Editing a nanobody against a bacterial ADP-ribosylglycohydrolase

The target, ADP-ribosylglycohydrolase (possibly one domain of it): MSHVCPICAVVLEPMPRYPRYVCENCATRAVTAEGRPLVFGNEGLSGGFIAQYADTGEPYDSHACWIDGIPCHADEHRFGGIVIEVLA

The starting nanobody, numbered sequentially rather than by an antibody scheme: QVQLQESGGGLVQAGGSLRLSCAASGGTISDYTMGWFRQAPGKEREFVAASNRNGGITYYADSVRGRFTISRDNAKNTVYLEMNSLKPEDTAVYYCAASDWEVGIVRNDRLYDFWGQGTQVTVSS

Folding the sequences together gives this model.
Amino acid sequence: MSHVCPICAVVLEPMPRYPRYVCENCATRAVTAEGRPLVFGNEGLSGGFIAQYADTGEPYDSHACWIDGIPCHADEHRFGGIVIEVLA
Amino acid sequence: QVQLQESGGGLVQAGGSLRLSCAASGGTISDYTMGWFRQAPGKEREFVAASNRNGGITYYADSVRGRFTISRDNAKNTVYLEMNSLKPEDTAVYYCAASDWEVGIVRNDRLYDFWGQGTQVTVSS
């Protein structure tokens, strides 16, 4: 079965652990509630979650983000990297 | 560690065009957000353009939007900046930069870890 990005409807490979995940391009457009751009990454060699404001590099101490006004949650993928899901 | 080398700078008349190249080695550009910055004499380095890892999202500074295009050629491991309708205020040293953030378009130079040496672009009136 295929999965579609819940934001833009592009066809994606299903990930049963992350049933509401968004595509890479939609994830790139994630912003704060105030519309400021964000970057996400892993904290170190062992993983972890880190977010910062993309315009200033200041820490963003939250997993919450918005894509086209749709509330989402960003987190570390189980096997590394970042996954963003639309909130149920 | 990825190493970056810019080329393609030079002297051009206003209204003209140039294409800058940023060749990467020691790493694969598809693993990075790639960006272009520029620094004019006596000014702070400023953001010009960036492309997310897969090239599907691009972002431009307002001063260059509609005139400049960032692109990638993964087979050549190279990022380009095509500059059209050049103006004297585009005169600067142009830098290619790479960031390994997983998601997002990095717009602040402090978030880029890998930098080229720069290439001079001079636009005469």

All structures and binding outcomes here are computed predictions, and none has been measured experimentally.

Candidate 1. R53G likely disfavors complex formation, and strongly: no reliable pose emerges. Arg53 in the binder's CDR2 only grazes the target's Glu24, so direct contact explains little. Glycine may cost a useful positive charge near that acid, or leave the loop too flexible.

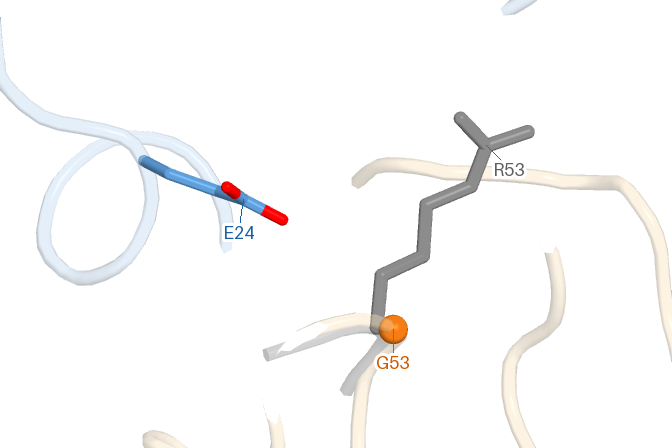
R53G laid onto the earlier pose near target Glu24, with the old side chain gray, the new one orange and target residues blue. Each close-up shows one of several predicted models, with close polar atoms joined by dashes; only those that persist from model to model count as bonds in the text.

Candidate 2. Here's what G56Q+I57V does to this binder: it raises predicted affinity. In CDR2, Gly56 hardly reaches the target's Asn25, whereas Gln56 hydrogen-bonds to it. Val57 keeps isoleucine's packing against target Asn25 and Thr28 but gives up Arg29. The new bond is a plausible cause, though neither edit is tested alone. This becomes the current lead.

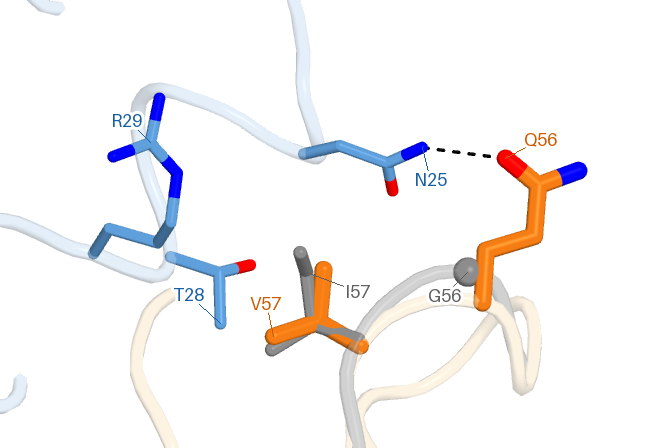
G56Q+I57V beside target Asn25, Thr28 and Arg29.

Candidate 3. With G104N, predicted binding weakens sharply, and the model cannot place the binder with confidence. Gly104 in CDR3 lies in light contact with the target's Thr28, Leu38 and Val39. There may be no room for a side chain, or the loop may need backbone angles that glycine adopts most easily.

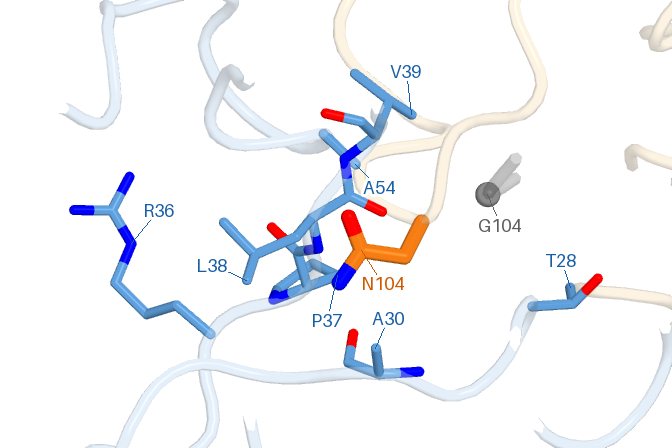
G104N laid onto the earlier pose, with target Thr28, Leu38, Val39 and their neighbors.

Candidate 4. Once E102L is in place, the binder is predicted to hold the target more tightly. Like glutamate, Leu102 in CDR3 makes a backbone hydrogen bond with the target's Phe40 and rests against Gly41, Gly81 and Ile82. That nonpolar patch probably suits leucine better than a charged group. The binder's Arg53 also gains a salt bridge to target Glu24. The edit joins the current lead.

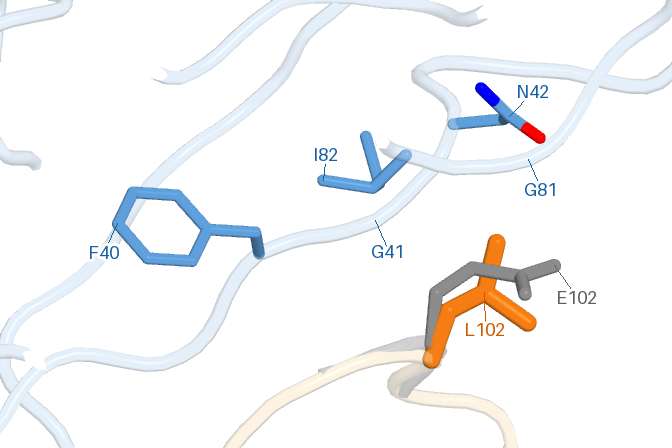
E102L against target Phe40, Gly41, Gly81 and Ile82.

Candidate 5. L102A+G104R likely disfavors complex formation heavily, leaving no trustworthy pose. Alanine removes most of the side chain that covers the target's Gly41, Gly81 and Ile82, while arginine adds bulk beside target Thr28, Leu38 and Val39. Either could hurt, and this pair cannot separate them.

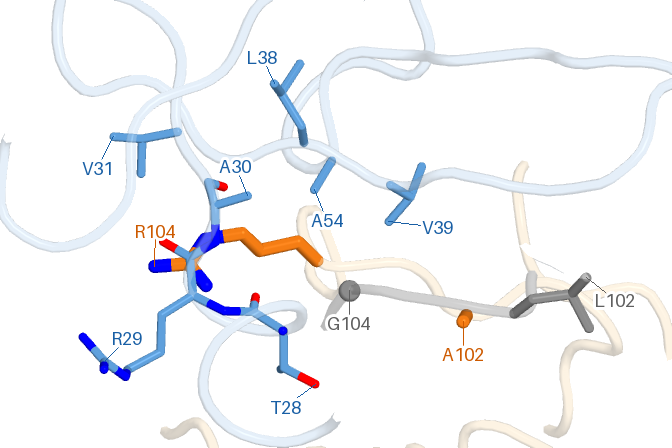
L102A+G104R laid onto the earlier pose, with target residues including Thr28, Leu38 and Val39.

Candidate 6. Here's what W101Q does: it lowers predicted affinity. Trp101 in CDR3 spreads across the target's Val39, Phe40, Gly41, Ile50 and Gln52, whereas glutamine only brushes Phe40 and Gly41. The binder's Leu111 also slips off target Ala54. A smaller polar side chain apparently cannot replace the broad ring on this largely hydrophobic surface, so tryptophan stays.

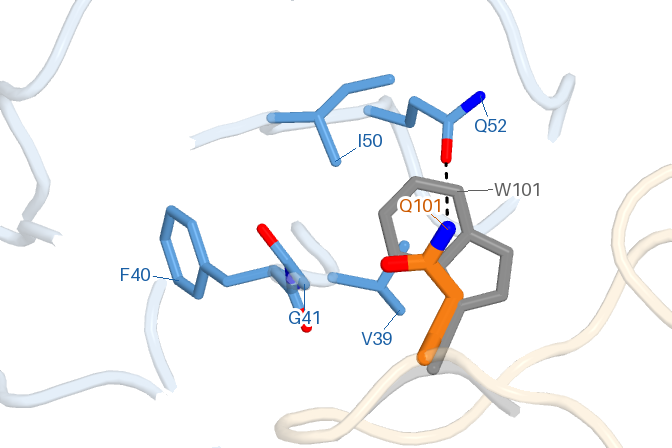
W101Q over target Val39, Phe40, Gly41, Ile50 and Gln52.

Candidate 7. With N108T, predicted binding improves. Thr108 in CDR3 keeps the backbone hydrogen bond with the target's Ala54 and the packing on Asp55 and Thr56. It drops asparagine's hydrogen bond to the Asp55 backbone, and the binder's Leu111 loses touch with target Ala54. The contacts don't explain the gain, but the edit is carried forward.

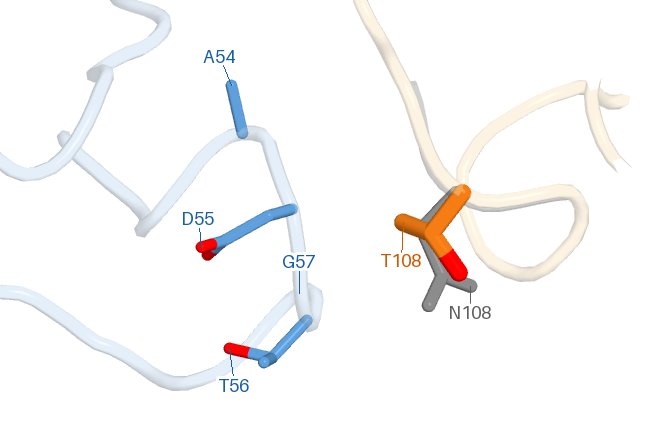
N108T along target Ala54, Asp55, Thr56 and Gly57.

Candidate 8. Once V106P is introduced, the binder is expected to bind more tightly. Val106 in CDR3 only skims the target's Val39 and Ala54. Proline settles against Val39, and the binder's Leu111 regains its packing on target Ala54. The ring may both fit this nonpolar spot and steady the loop. This is now the current lead.

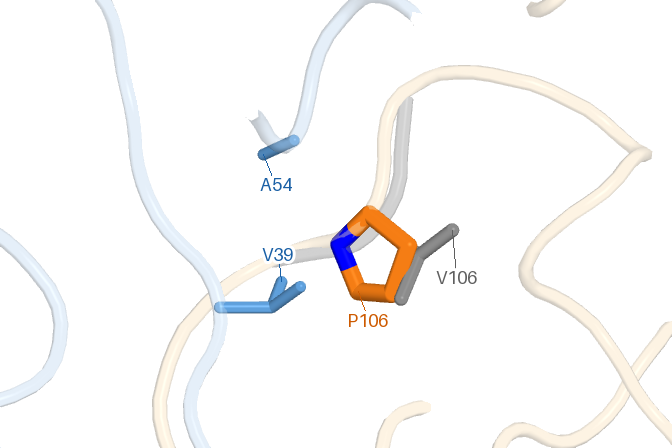
V106P next to target Val39 and Ala54.

Candidate 9. I105P+P106T likely disfavors complex formation by a wide margin, and no dependable pose is found. In the current lead, Ile105 lies against the target's Thr28 and Pro106 against its Val39. Moving the proline back a position changes both side chains and may bend CDR3 in the wrong place, though neither edit can be singled out.

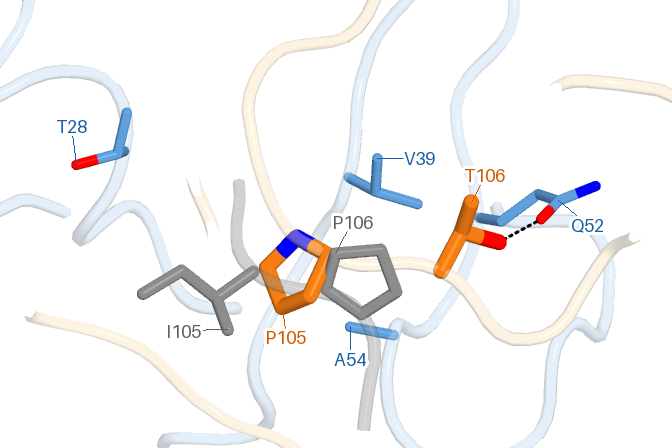
I105P+P106T with target Thr28, Val39, Gln52 and Ala54.

Candidate 10. Here's what N54Q does: it keeps predicted affinity about the same. Both amides at this CDR2 position hydrogen-bond to the target's Asn25, and the longer glutamine also leans on Glu24. That extra touch brings no clear benefit, so the current lead keeps Asn54.

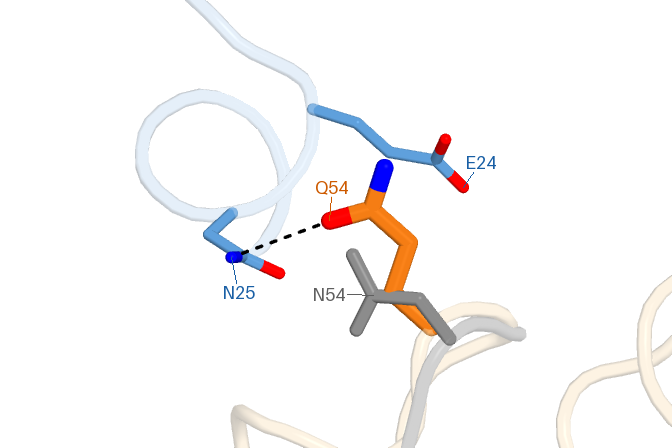
N54Q beside target Glu24 and Asn25.

Candidate 11. With P106K, predicted binding weakens greatly. Lysine still packs against the target's Val39, and the binder's Arg53 picks up packing on target Glu24. However, the binder's Leu102 loses its backbone bond to target Phe40 and its contact with Ile82. Damage several residues away suggests that a long, charged replacement for proline shifts how CDR3 sits.

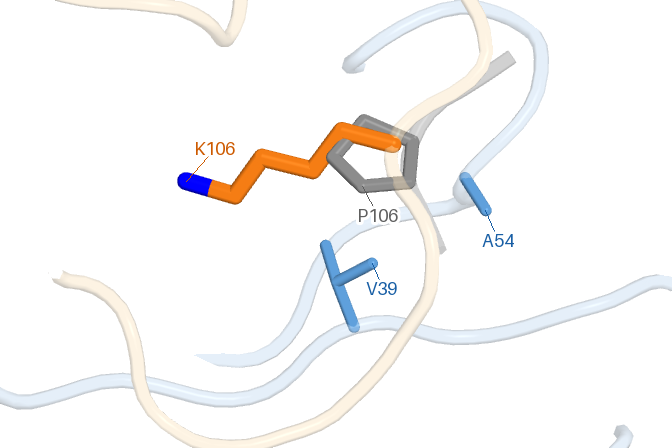
P106K near target Val39 and Ala54.

Candidate 12. Once G104R is made on its own, the binder is predicted to bind far more loosely, with no credible pose. Arginine takes the place of a glycine lying close to the target's Thr28, Leu38 and Val39. This edit could account for the drop in candidate 5 by itself, so the effect of L102A remains unknown.

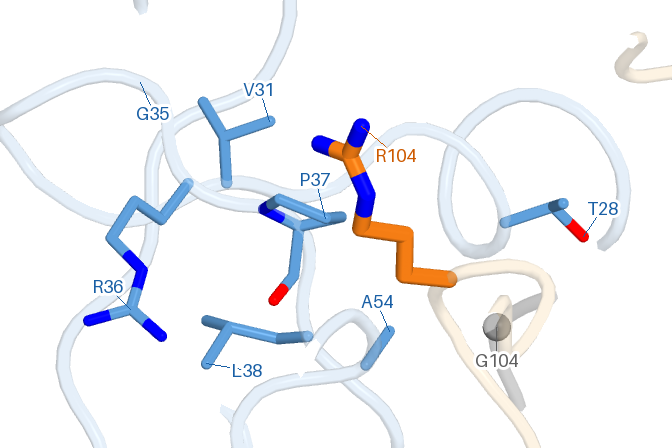
G104R laid onto the earlier pose, with target Thr28, Pro37, Leu38 and nearby residues.

Candidate 13. G104L likely disfavors complex formation strongly as well, again without a reliable pose. Leucine might seem a match for the target's Leu38 and Val39, but polar, charged and hydrophobic replacements have now all fared badly. That points to limited space or backbone geometry as the reason to keep Gly104.

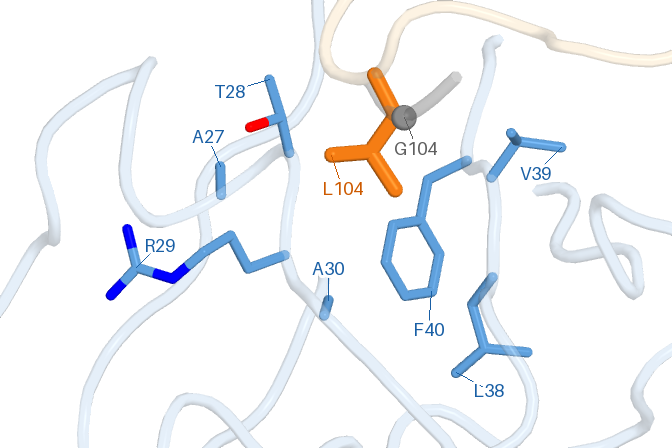
G104L among target residues including Thr28, Leu38, Val39 and Phe40.

Candidate 14. Here's what V103L+L111P does: it lowers predicted affinity steeply, and the binder has no well-defined pose. In CDR3, Val103 normally packs against the target's Ala27, Phe40 and Ile82 and shares a backbone bond with Phe40, while Leu111 covers target Ala54 and Gly57. Leucine could fit poorly at 103, or proline could distort the loop at 111. The pair leaves this open.

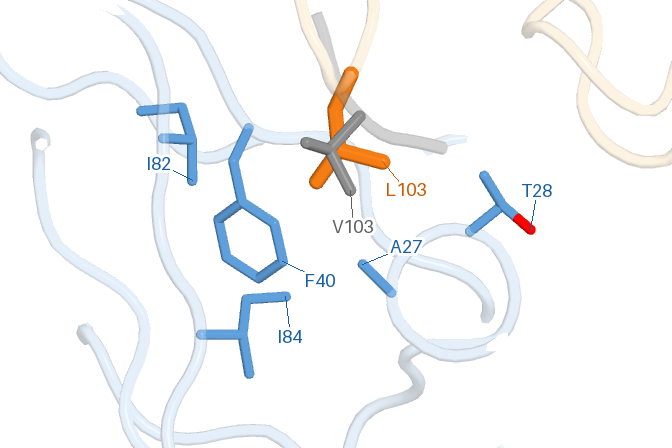
The V103L edit with target Ala27, Thr28, Phe40, Ile82 and Ile84.

Candidate 15. With R107N, predicted binding holds steady. This CDR3 residue trades packing on the target's Pro37 for packing on Asp55, and the binder's Asn54 gains a hydrogen bond to target Glu24. The backbone bond from position 107 to target Ala54 survives and may matter more than the side chain. The current lead retains Arg107.

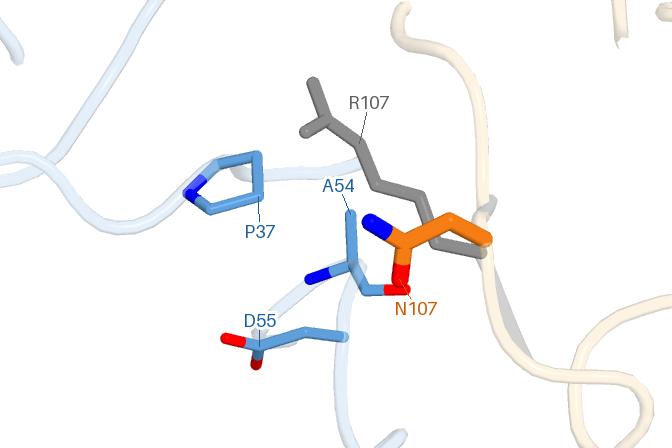
R107N with target Pro37, Ala54 and Asp55.

Candidate 16. Once V103F is in place, the binder is expected to bind much as before. Phenylalanine keeps valine's contacts and reaches further, to the target's Glu24 and Ile84, but the binder's Asn52 in CDR2 loses its hydrogen bond to target Thr28. These changes may cancel, and Val103 stays. The tolerance for bulk hints that L111P was the trouble in candidate 14, without proving it.

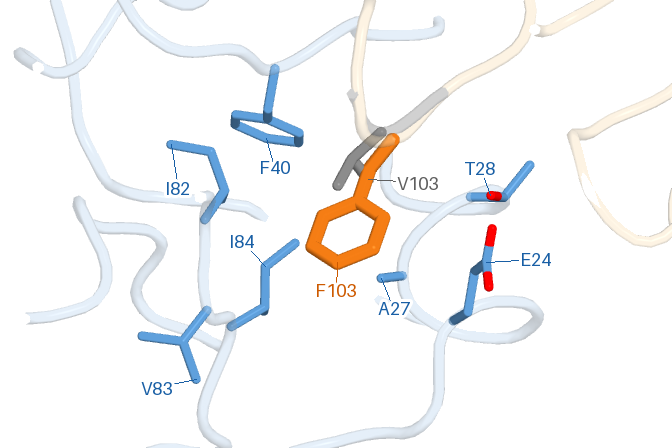
V103F among target Glu24, Ala27, Phe40, Ile82 and Ile84.

Candidate 17. V103P+R110K likely leaves complex formation about unaffected. Pro103 preserves valine's packing and the backbone bond with the target's Phe40. Lys110 in CDR3 only grazes target Thr56, whose backbone arginine hydrogen-bonds to. The binder's Asn52 also loses its bond to target Thr28, and its Leu102 lifts off target Gly41 and Gly81. The contacts don't explain why these losses cost so little. Neither edit is kept.

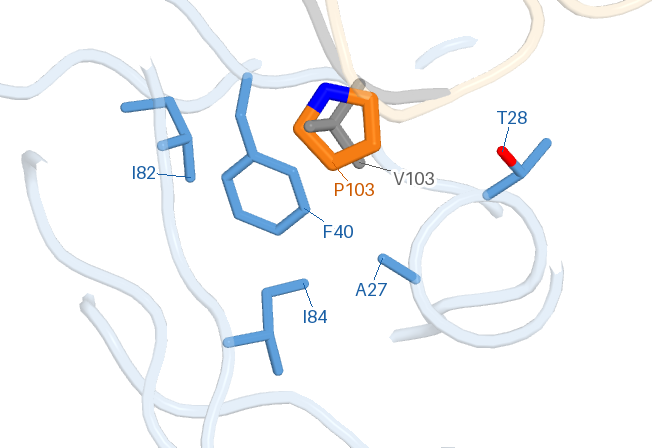
The V103P edit with target Ala27, Thr28, Phe40, Ile82 and Ile84.

Candidate 18. Here's what L111M does: it leaves predicted affinity essentially unchanged. Methionine keeps leucine's packing on the target's Ala54 and Gly57 and extends to Val39 and Gln52, while the binder's Arg107 adds packing on target Ala54. Either hydrophobic side chain seems adequate, and the wider reach earns nothing clear, so Leu111 remains.

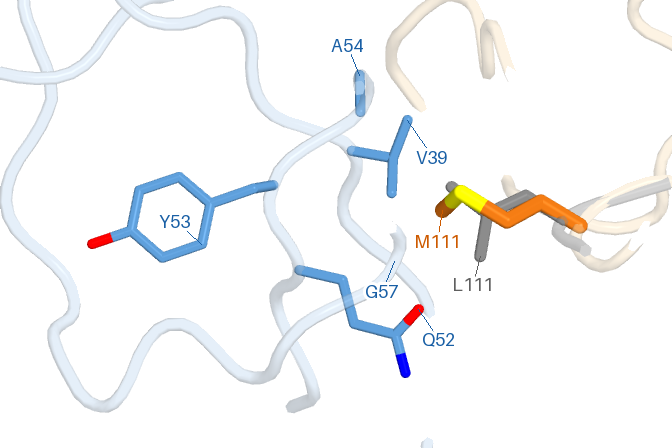
L111M beside target Val39, Gln52, Ala54 and Gly57.

Candidate 19. With R107Q, predicted binding stays about level. Glutamine gives up the packing on the target's Pro37 but holds the backbone bond to Ala54, as asparagine does. The binder's Arg53 loses its salt bridge to target Glu24 with no evident penalty, which suggests that bridge is not essential. The edit is not adopted.

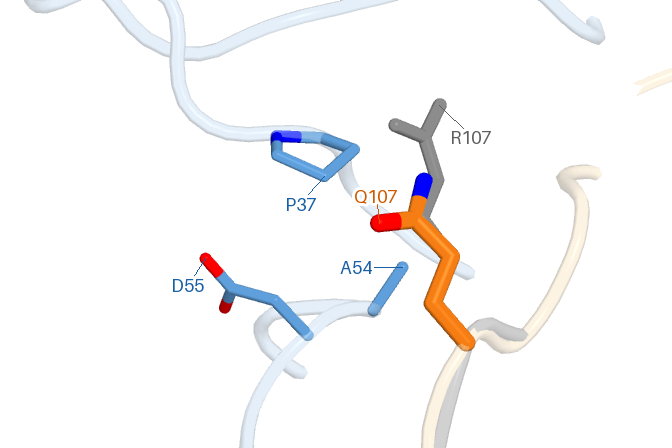
R107Q with target Pro37, Ala54 and Asp55.

The best design overall is candidate 8, which carries G56Q+I57V+E102L+V106P+N108T. It has a confidently modelled interface and is predicted to bind far better than the starting nanobody.

Its sequence: QVQLQESGGGLVQAGGSLRLSCAASGGTISDYTMGWFRQAPGKEREFVAASNRNGQVTYYADSVRGRFTISRDNAKNTVYLEMNSLKPEDTAVYYCAASDWLVGIPRTDRLYDFWGQGTQVTVSS

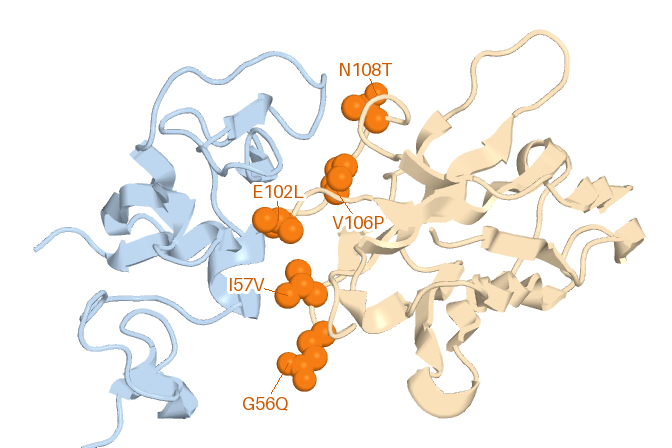
The whole final complex, with the target pale blue, the binder pale orange and side chains that differ from the start as orange spheres.

So what does this target want? The predictions favor a CDR3 that lays nonpolar side chains over the target's strands while binder positions 102 and 103 make backbone hydrogen bonds with target Phe40. On the binder, that means a broad ring at Trp101, leucine over glutamate at 102, glycine at 104 and proline at 106 against target Val39. Position 103 is more forgiving, accepting valine, phenylalanine or, alongside R110K, proline.

Along the target's Ala54 to Gly57 loop, the predictions favor threonine over asparagine at binder position 108 and accept leucine or methionine at 111. Position 107 keeps its backbone bond as arginine, asparagine or glutamine. At the target's Glu24 to Thr28 helix, they favor a mostly polar CDR2: Arg53 near Glu24, amides at 52, 54 and 56 bonding to Asn25, and Val57, which was tested only together with Gln56.

The binder edits to avoid, by these predictions, are added bulk at 104, glycine at 53, glutamine at 101 and lysine at 106, along with the pairs I105P+P106T and V103L+L111P. Extra contacts alone are a poor guide, since the wider reach of Phe103 and Met111 brings no clear predicted gain.